The target is a STAS/SEC14 domain-containing protein from Oceanospirillaceae.

Target sequence: MAKQHGHTDITREGQLFICRPQGGFNMEGAQEYELAFAKEVVKIQDRPWAIMEVLQRFEAASPEVMKRIGAQFTWCAQNNCRWLAVVNESPLMAHLVQQYLGDSGLELQIFTEEEEALRWLRQCLQDDPQVQQITG

Starting nanobody binder, numbered sequentially: QVQLQESGGGLVQPGGSLRLSCAASGSSISDYNMGWYRQPPGKQREWVATILVDGDIYYADSVKGRFAISRDNAKNTVYLQMNDLKPEDTAVYYCNAHGGFINSWGQGTQVTVSS

Co-folded model of the target and the binder:
């Protein structure tokens, strides 16, 4: 393997997606992420849902790739996503997250610990009446 | 930059059928996840159907077995075939193209199913 493209592990717990991007991302890596994510979203987007992004193994992306990722989260907001937790220990990465994701339309919080992010997201989902009783 | 234009809406009796079209310009629809959404009177917009860039197709439970999404890349057009229409299908129907930097919506087409 001569080149790293970035990879994201995506898992789902009910209305919560947990995404674990790894490595440096080029446009091909971002496109793969978008498609894999879309396949999971279509299964649950009829009710509000949430995302946790665990960035501890995420290394880099160009500004152009970061803008594409930001556009993805704007789309999520337009498709019933309401909460985004980012798990990250770097102040520089926290700044970049705010720069590219802060205006997506999601309620964004940044955590240094995964367990805190999970607690917050699970509480948000539990407290939202549309998550529990979206059908009328 | 992709522009979407829906057409094919109208007034139909319960049990009837309609075929919606979403004509795209500016870019090929084969590069995007294409979707249909609807906004019933006084309600929030809700998802109806998606055809992903790889061709996989998904439907909301309320329309499965009655609606069919398809695309014709040569005509740069996405379709929604709606069969066995019910009064609750009354809504403005919107087409969406999503992928990369693009998140584009059409202006919508009205579907009214009168009892």
């Amino acid at each position: 393997m001569a080149k790293q493209h970035g990879h994201t592990d995506i898992t789902r717990e009910g209305q919560l997606f947990i995404c674990r991007p790894q490595g440096g991302f080029n446009m091909e890596g971002a496109q793969e992420y978008e498609l894999a994510f879309a396949k999971e979203v279509v299964k649950i987007q009829d009710r509000p849902w949430a995302i946790m992004e665990v960035l501890q193994r995420f290394e880099a992306a160009s500004p152009e790739v970061m803008k594409r990722i930001g556009a993805q989260f704007t789309w999520c907001a337009q498709n019933n996503c309401r909460w985004l937790a980012v798990v990250n220990e770097s102040p520089l990465m926290a700044h970049l997250v705010q720069q590219y994701l802060g205006d997506s339309g999601l309620e964004l919080q940044i955590f240094t610990e995964e367990e805190e992010a999970l607690r917050w997201l699970r509480q948000c989902l539990q407290d939202d009446p549309q998550v529990q009783q979206i059908t009328g | 930059q992709v522009q979407l234009q829906e057409s094919g809406g109208g007034l139909v009796q319960p049990g009837g059928s309609l075929r919606l079209s979403c004509a795209a310009s500016g870019s090929s629809i084969s590069d995007y996840n294409m979707g249909w959404y609807r906004q019933p009177p006084g309600k929030q917009r809700e998802w109806v159907a998606t055809i992903l860039v790889d061709g996989d197709i998904y439907y909301a439970d309320s329309v499965k077995g009655r609606f069919a999404i398809s695309r014709d890349n040569a005509k740069n057009t996405v379709y929604l075939q709606m069969n066995d229409l019910k009064p609750e299908d009354t809504a403005v129907y919107y087409c969406n193209a999503h992928g990369g930097f693009i998140n584009s919506w059409g202006q919508g087409t009205q579907v009214t199913v009168s009892s």

All structures and changes in binding described here come from computation, not from measurement.

## Round 1

The binder mutations are I to L at position 57 (CDR2) and H to Y at position 98 (CDR3). Computed against the starting design, the pair is roughly flat for binding. Neither residue at 57 makes lasting target contact. Y98 trades a hydrogen bond to target Q72 for packing against Q72 and E34, while staying on W75. The start remains the baseline.

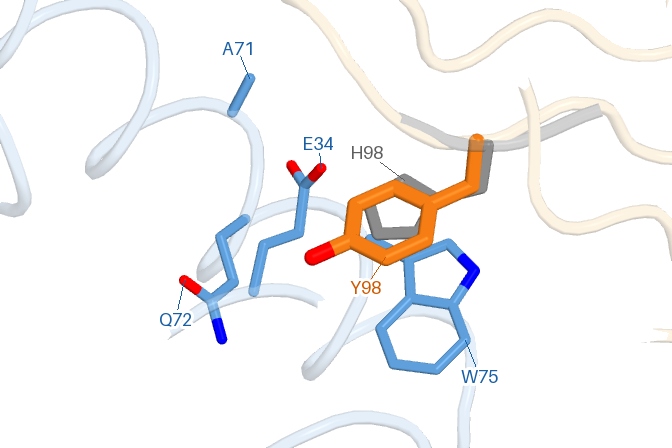
H to Y at binder position 98 near target E34, Q72 and W75, with the old side chain gray, the new one orange and target residues blue. These views use one predicted model apiece and draw its polar contacts as dashes; the description keeps to bonds found in a majority of the models.

## Round 2

With F to G at position 101 (CDR3), predicted affinity increases. F101 rested against target M27, E64, K67 and R68, whereas G101 only grazes E34, R68 and A71. Binder N96 gains a hydrogen bond to target W75. Glycine may let the loop settle more comfortably than a bulky ring does. The mutation is carried forward.

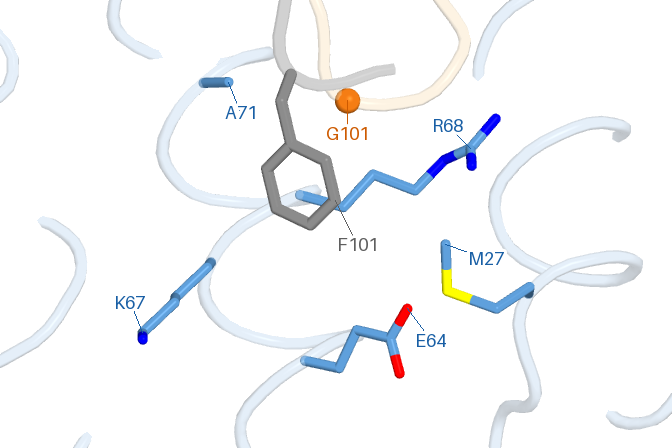
F to G at position 101, with target M27, E64, K67, R68 and A71.

## Round 3

Assuming the binder acquires G to S at position 100 (CDR3), the modelled complex is about as stable as before. Both residues hydrogen-bond to target E34 through the backbone, which needs no particular side chain. The baseline keeps glycine.

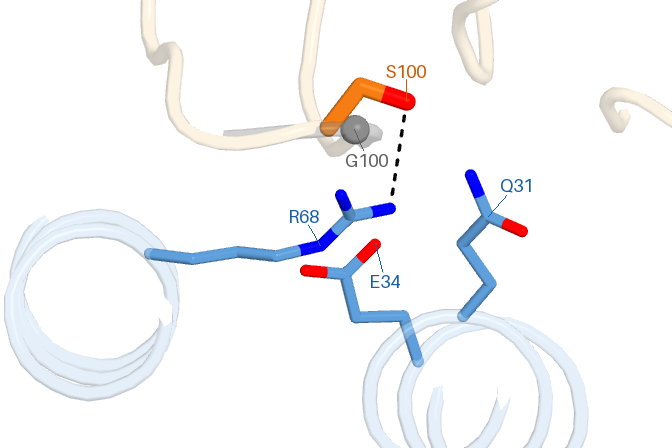
G to S at position 100, with target Q31, E34 and R68.

## Round 4

The variant with V to T at position 53 (CDR2) and G to Y at position 101 shows a predicted loss in affinity. The more polar T53 loosens a hydrophobic contact with target L35. Y101 leans on target R68, and the bond from binder N96 to W75 disappears. This fits a ring being unfavorable at 101, but either mutation could be responsible. Neither is kept.

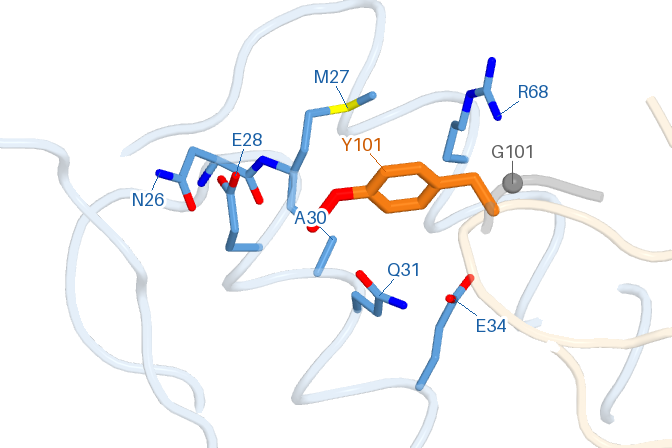
G to Y at position 101, with target residues including Q31, E34 and R68.

## Round 5

With both N to D at position 33 (CDR1) and G to F at position 100, the binder is expected to underperform the baseline. N33 lay lightly against target L35 and A38, and G100 bonded to E34. The variant cannot be placed reliably, so its contacts are unknown. A charge beside that nonpolar patch is one possible cause. Both mutations are dropped.

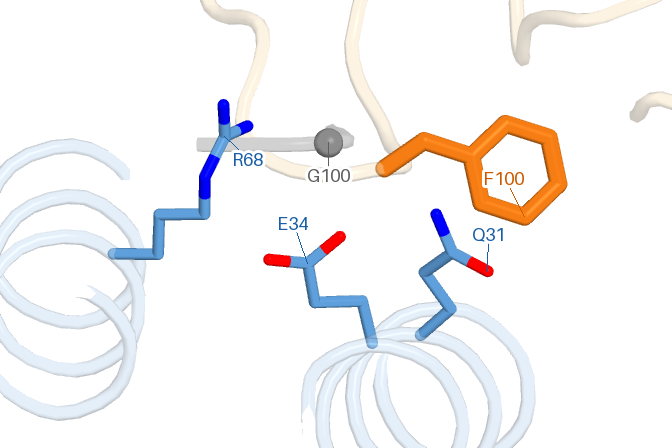
G to F at position 100, with target Q31, E34 and R68.

## Round 6

After N to F at position 33 and H to Y at position 98, the binder shows a predicted gain in affinity. F33 sits against target L35 and A38, a natural surface for a hydrophobic ring. Y98 gives up the Q72 hydrogen bond and lies against E34 and W75.

Elsewhere, binder Y58 reaches target K43 and D61 forms a backbone hydrogen bond to target D46, while binder V53, N96 and W105 lose interactions with L35, W75 and Q78, respectively. The flat result with Y98 in round 1 points toward F33, but the background differs and neither mutation is isolated. Both enter the baseline.

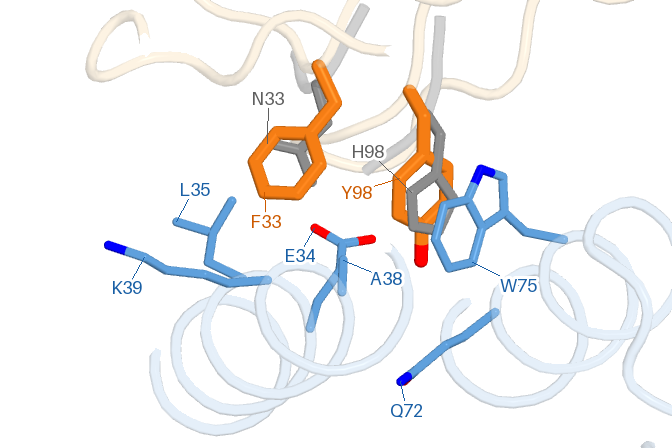
N to F at position 33 and H to Y at position 98, with target E34, L35, A38, K39, Q72 and W75.

## Round 7

Computed against the baseline, L to D at position 52 (CDR2) is positive for binding. Leucine touched target K39 and V42; aspartate forms a salt bridge with K39. Binder F33 now reaches V42, so the design appears to add charge pairing while keeping that nonpolar residue covered. D52 is retained.

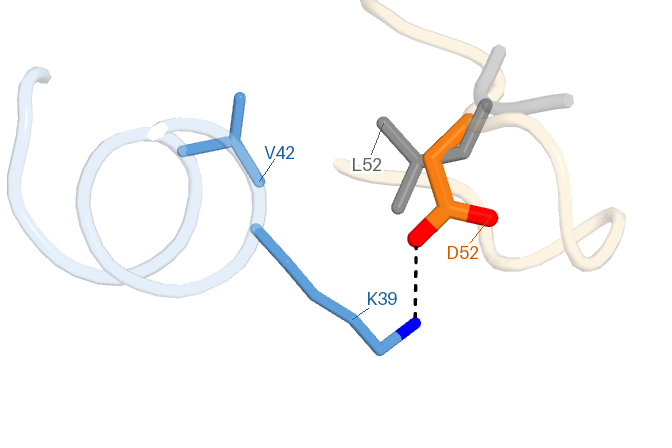
L to D at position 52, with target K39 and V42.

## Round 8

For G to T at position 100, predicted affinity is essentially maintained. The backbone hydrogen bond to target E34 persists, and the branched side chain adds no contact. The baseline is unchanged.

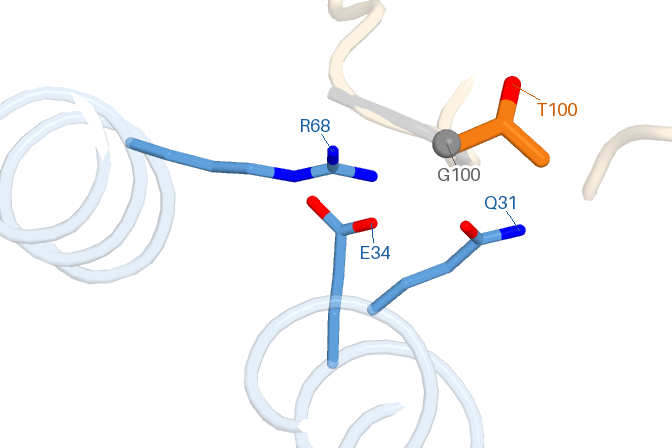
G to T at position 100, with target Q31, E34 and R68.

## Round 9

Assuming the binder takes Y to V at position 58 (CDR2) and N to L at position 103 (CDR3), the modelled complex is much less stable. V58 stays on target V42 but exchanges K43 for Q45. L103 contacts target T74 and W75 but cannot reproduce asparagine's hydrogen bond to Q78.

Binder Y98 gains contact with Q72, but binder T50, D56 and D61 lose their links to V42, K39 and D46, respectively. The disruption is broad and cannot be assigned to one mutation. Both are discarded.

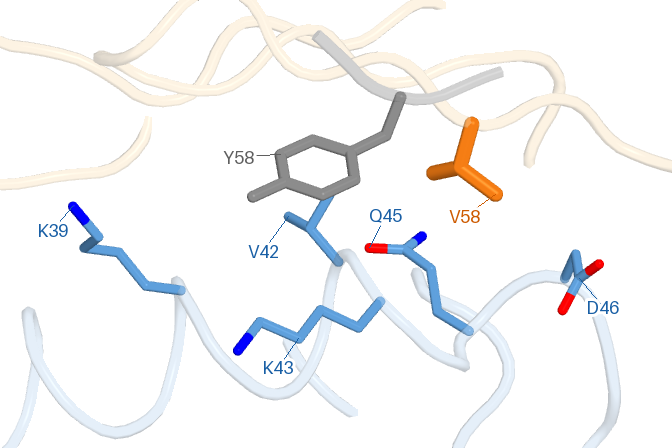
Y to V at position 58, with target K39, V42, K43, Q45 and D46.

## Round 10

The variant with F to Y at position 33 shows a computed loss in affinity. F33 spanned target L35, A38, K39 and V42. Tyrosine still covers the last three and hydrogen-bonds to the backbone at L35 and K39. Those bonds may not repay the cost of burying a hydroxyl and losing the packing against L35. F33 stays.

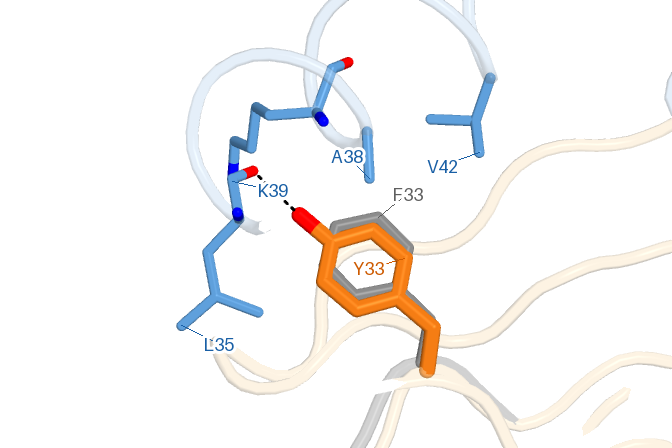
F to Y at position 33, with target L35, A38, K39 and V42.

## Round 11

As long as it carries G to Y at position 100, the binder is expected to track the baseline closely. Y100 preserves the backbone bond to target E34 and adds contact with L35, without evident benefit. Tolerance of this ring hints that D33 was the greater problem in round 5. Glycine is retained.

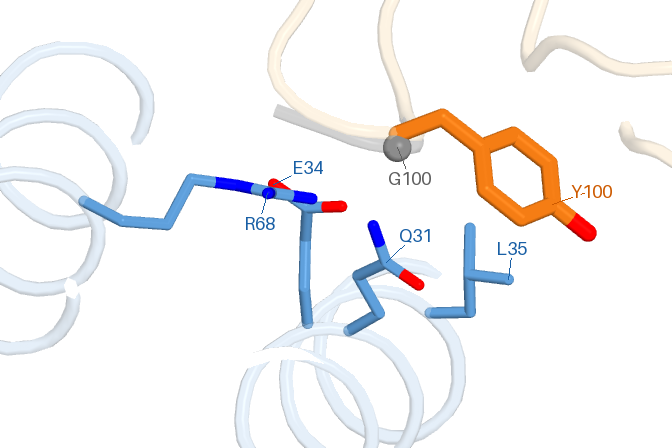
G to Y at position 100, with target Q31, E34, L35 and R68.

## Round 12

After Y to V at position 98, the binder shows a large predicted loss in affinity. Y98 bridged target E34 and A38 on one helix and W75 on another. No trustworthy binding mode emerges for the variant, but valine is plausibly too short to span that gap as a ring can. The baseline keeps Y98.

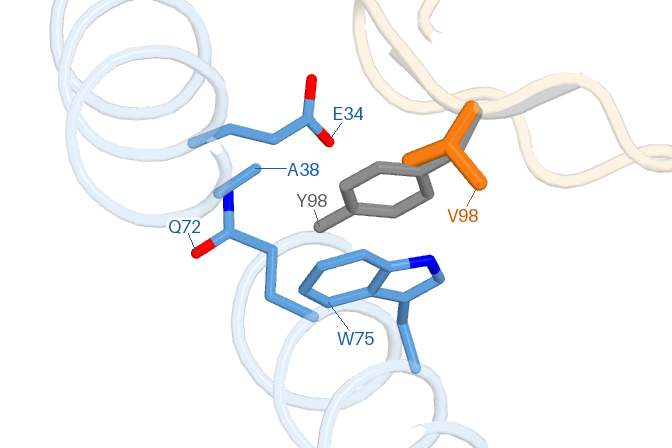
Y to V at position 98, overlaid on the earlier design's pose, with target E34, A38, Q72 and W75.

## Round 13

Computed against the baseline, T to W at position 50 (CDR2) is strongly negative for binding. Threonine touched only target V42, while tryptophan also reaches Q45, W75 and N79, and binder Y98 picks up Q72. However, binder W47 and D61 lose their hold on target D46, and Y58 leaves K43. The large ring probably wedges this edge of the interface apart. T50 stays.

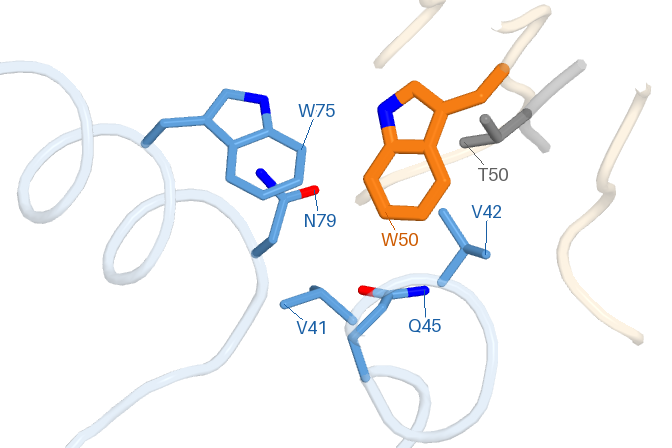
T to W at position 50, with target V41, V42, Q45, W75 and N79.

## Round 14

With I to V at position 29 (CDR1) and G to L at position 99 (CDR3), predicted affinity increases. Position 29 has no persistent target contact before or after. G99 only skimmed target E34 and L35, whereas leucine fits against both. This added packing is the likelier cause, though it is not isolated. Binder D56 loses its salt bridge to K39, and Y98 leaves A38. Both mutations join the baseline.

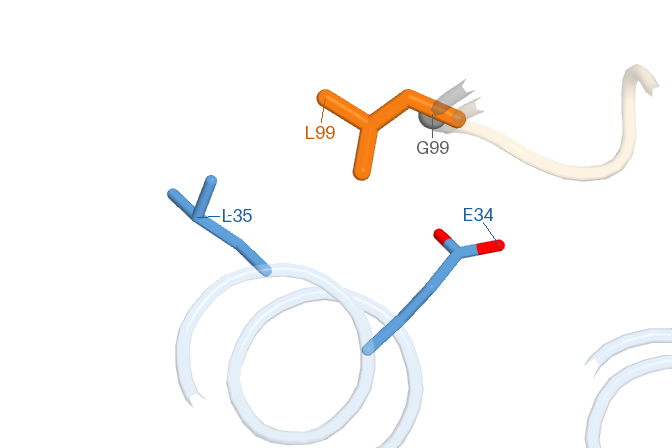
G to L at position 99, with target E34 and L35.

## Round 15

Assuming the binder reverts F to N at position 33 and Y to H at position 98, the modelled complex is far less stable. The baseline rings covered target L35, A38, K39 and V42, and E34 and W75, respectively. The variant's placement is too uncertain to assign contacts. The pair appears to remain important after the later mutations, and both rings are kept.

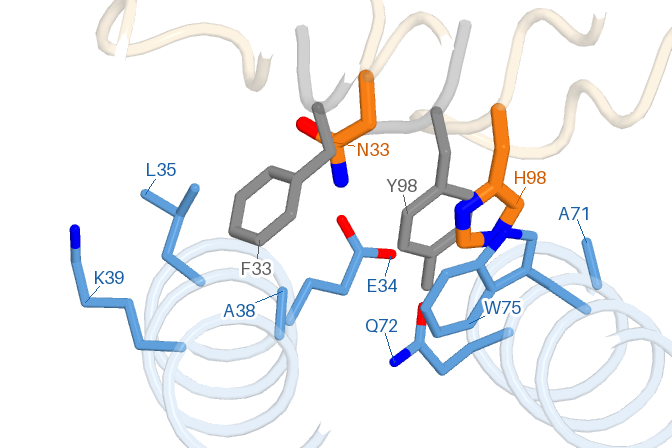
F to N at position 33 and Y to H at position 98, with target E34, L35, A38, K39, Q72 and W75.

## What the predictions favor

The best design is the round 14 variant, with V29, F33, D52, Y98, L99 and G101. It is predicted to bind far better than the start, with a confidently modelled interface.

Final sequence: QVQLQESGGGLVQPGGSLRLSCAASGSSVSDYFMGWYRQPPGKQREWVATIDVDGDIYYADSVKGRFAISRDNAKNTVYLQMNDLKPEDTAVYYCNAYLGGINSWGQGTQVTVSS

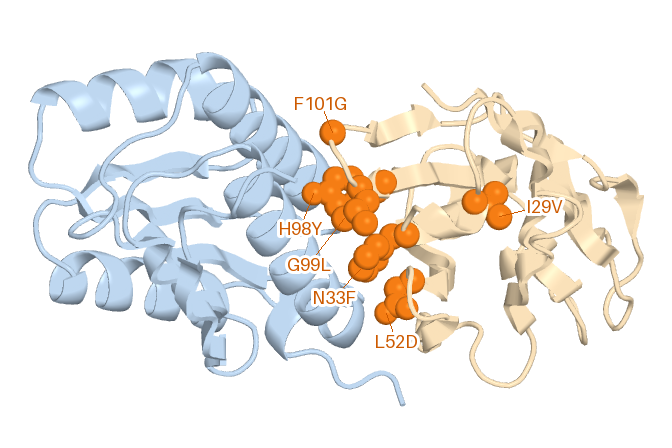
The final complex, with the target pale blue, the binder pale orange and side chains that differ from the start as orange spheres.

The predictions favor nonpolar coverage of the target helix from E34 to V42: phenylalanine at binder position 33, tyrosine at 98 bridging to target W75, and probably leucine at 99. Target K39 suits acidic partners, here D52 and D54. Binder positions 100 and 101 bond to target E34 through the backbone; 100 tolerates G, S, T or Y, while glycine is favored at 101. Around this core, the favored design keeps binder T50 and Y58 on target V42, W47 by Q45 and D46, Y37 bonded to N79, and N103 bonded to Q78.

The predictions disfavor a hydroxyl on the ring at 33, valine at 98, tryptophan at 50 and phenylalanine at 101. Evidence from paired mutations also cautions against aspartate at 33, tyrosine at 101 together with threonine at 53, and replacing Y58 and N103 together.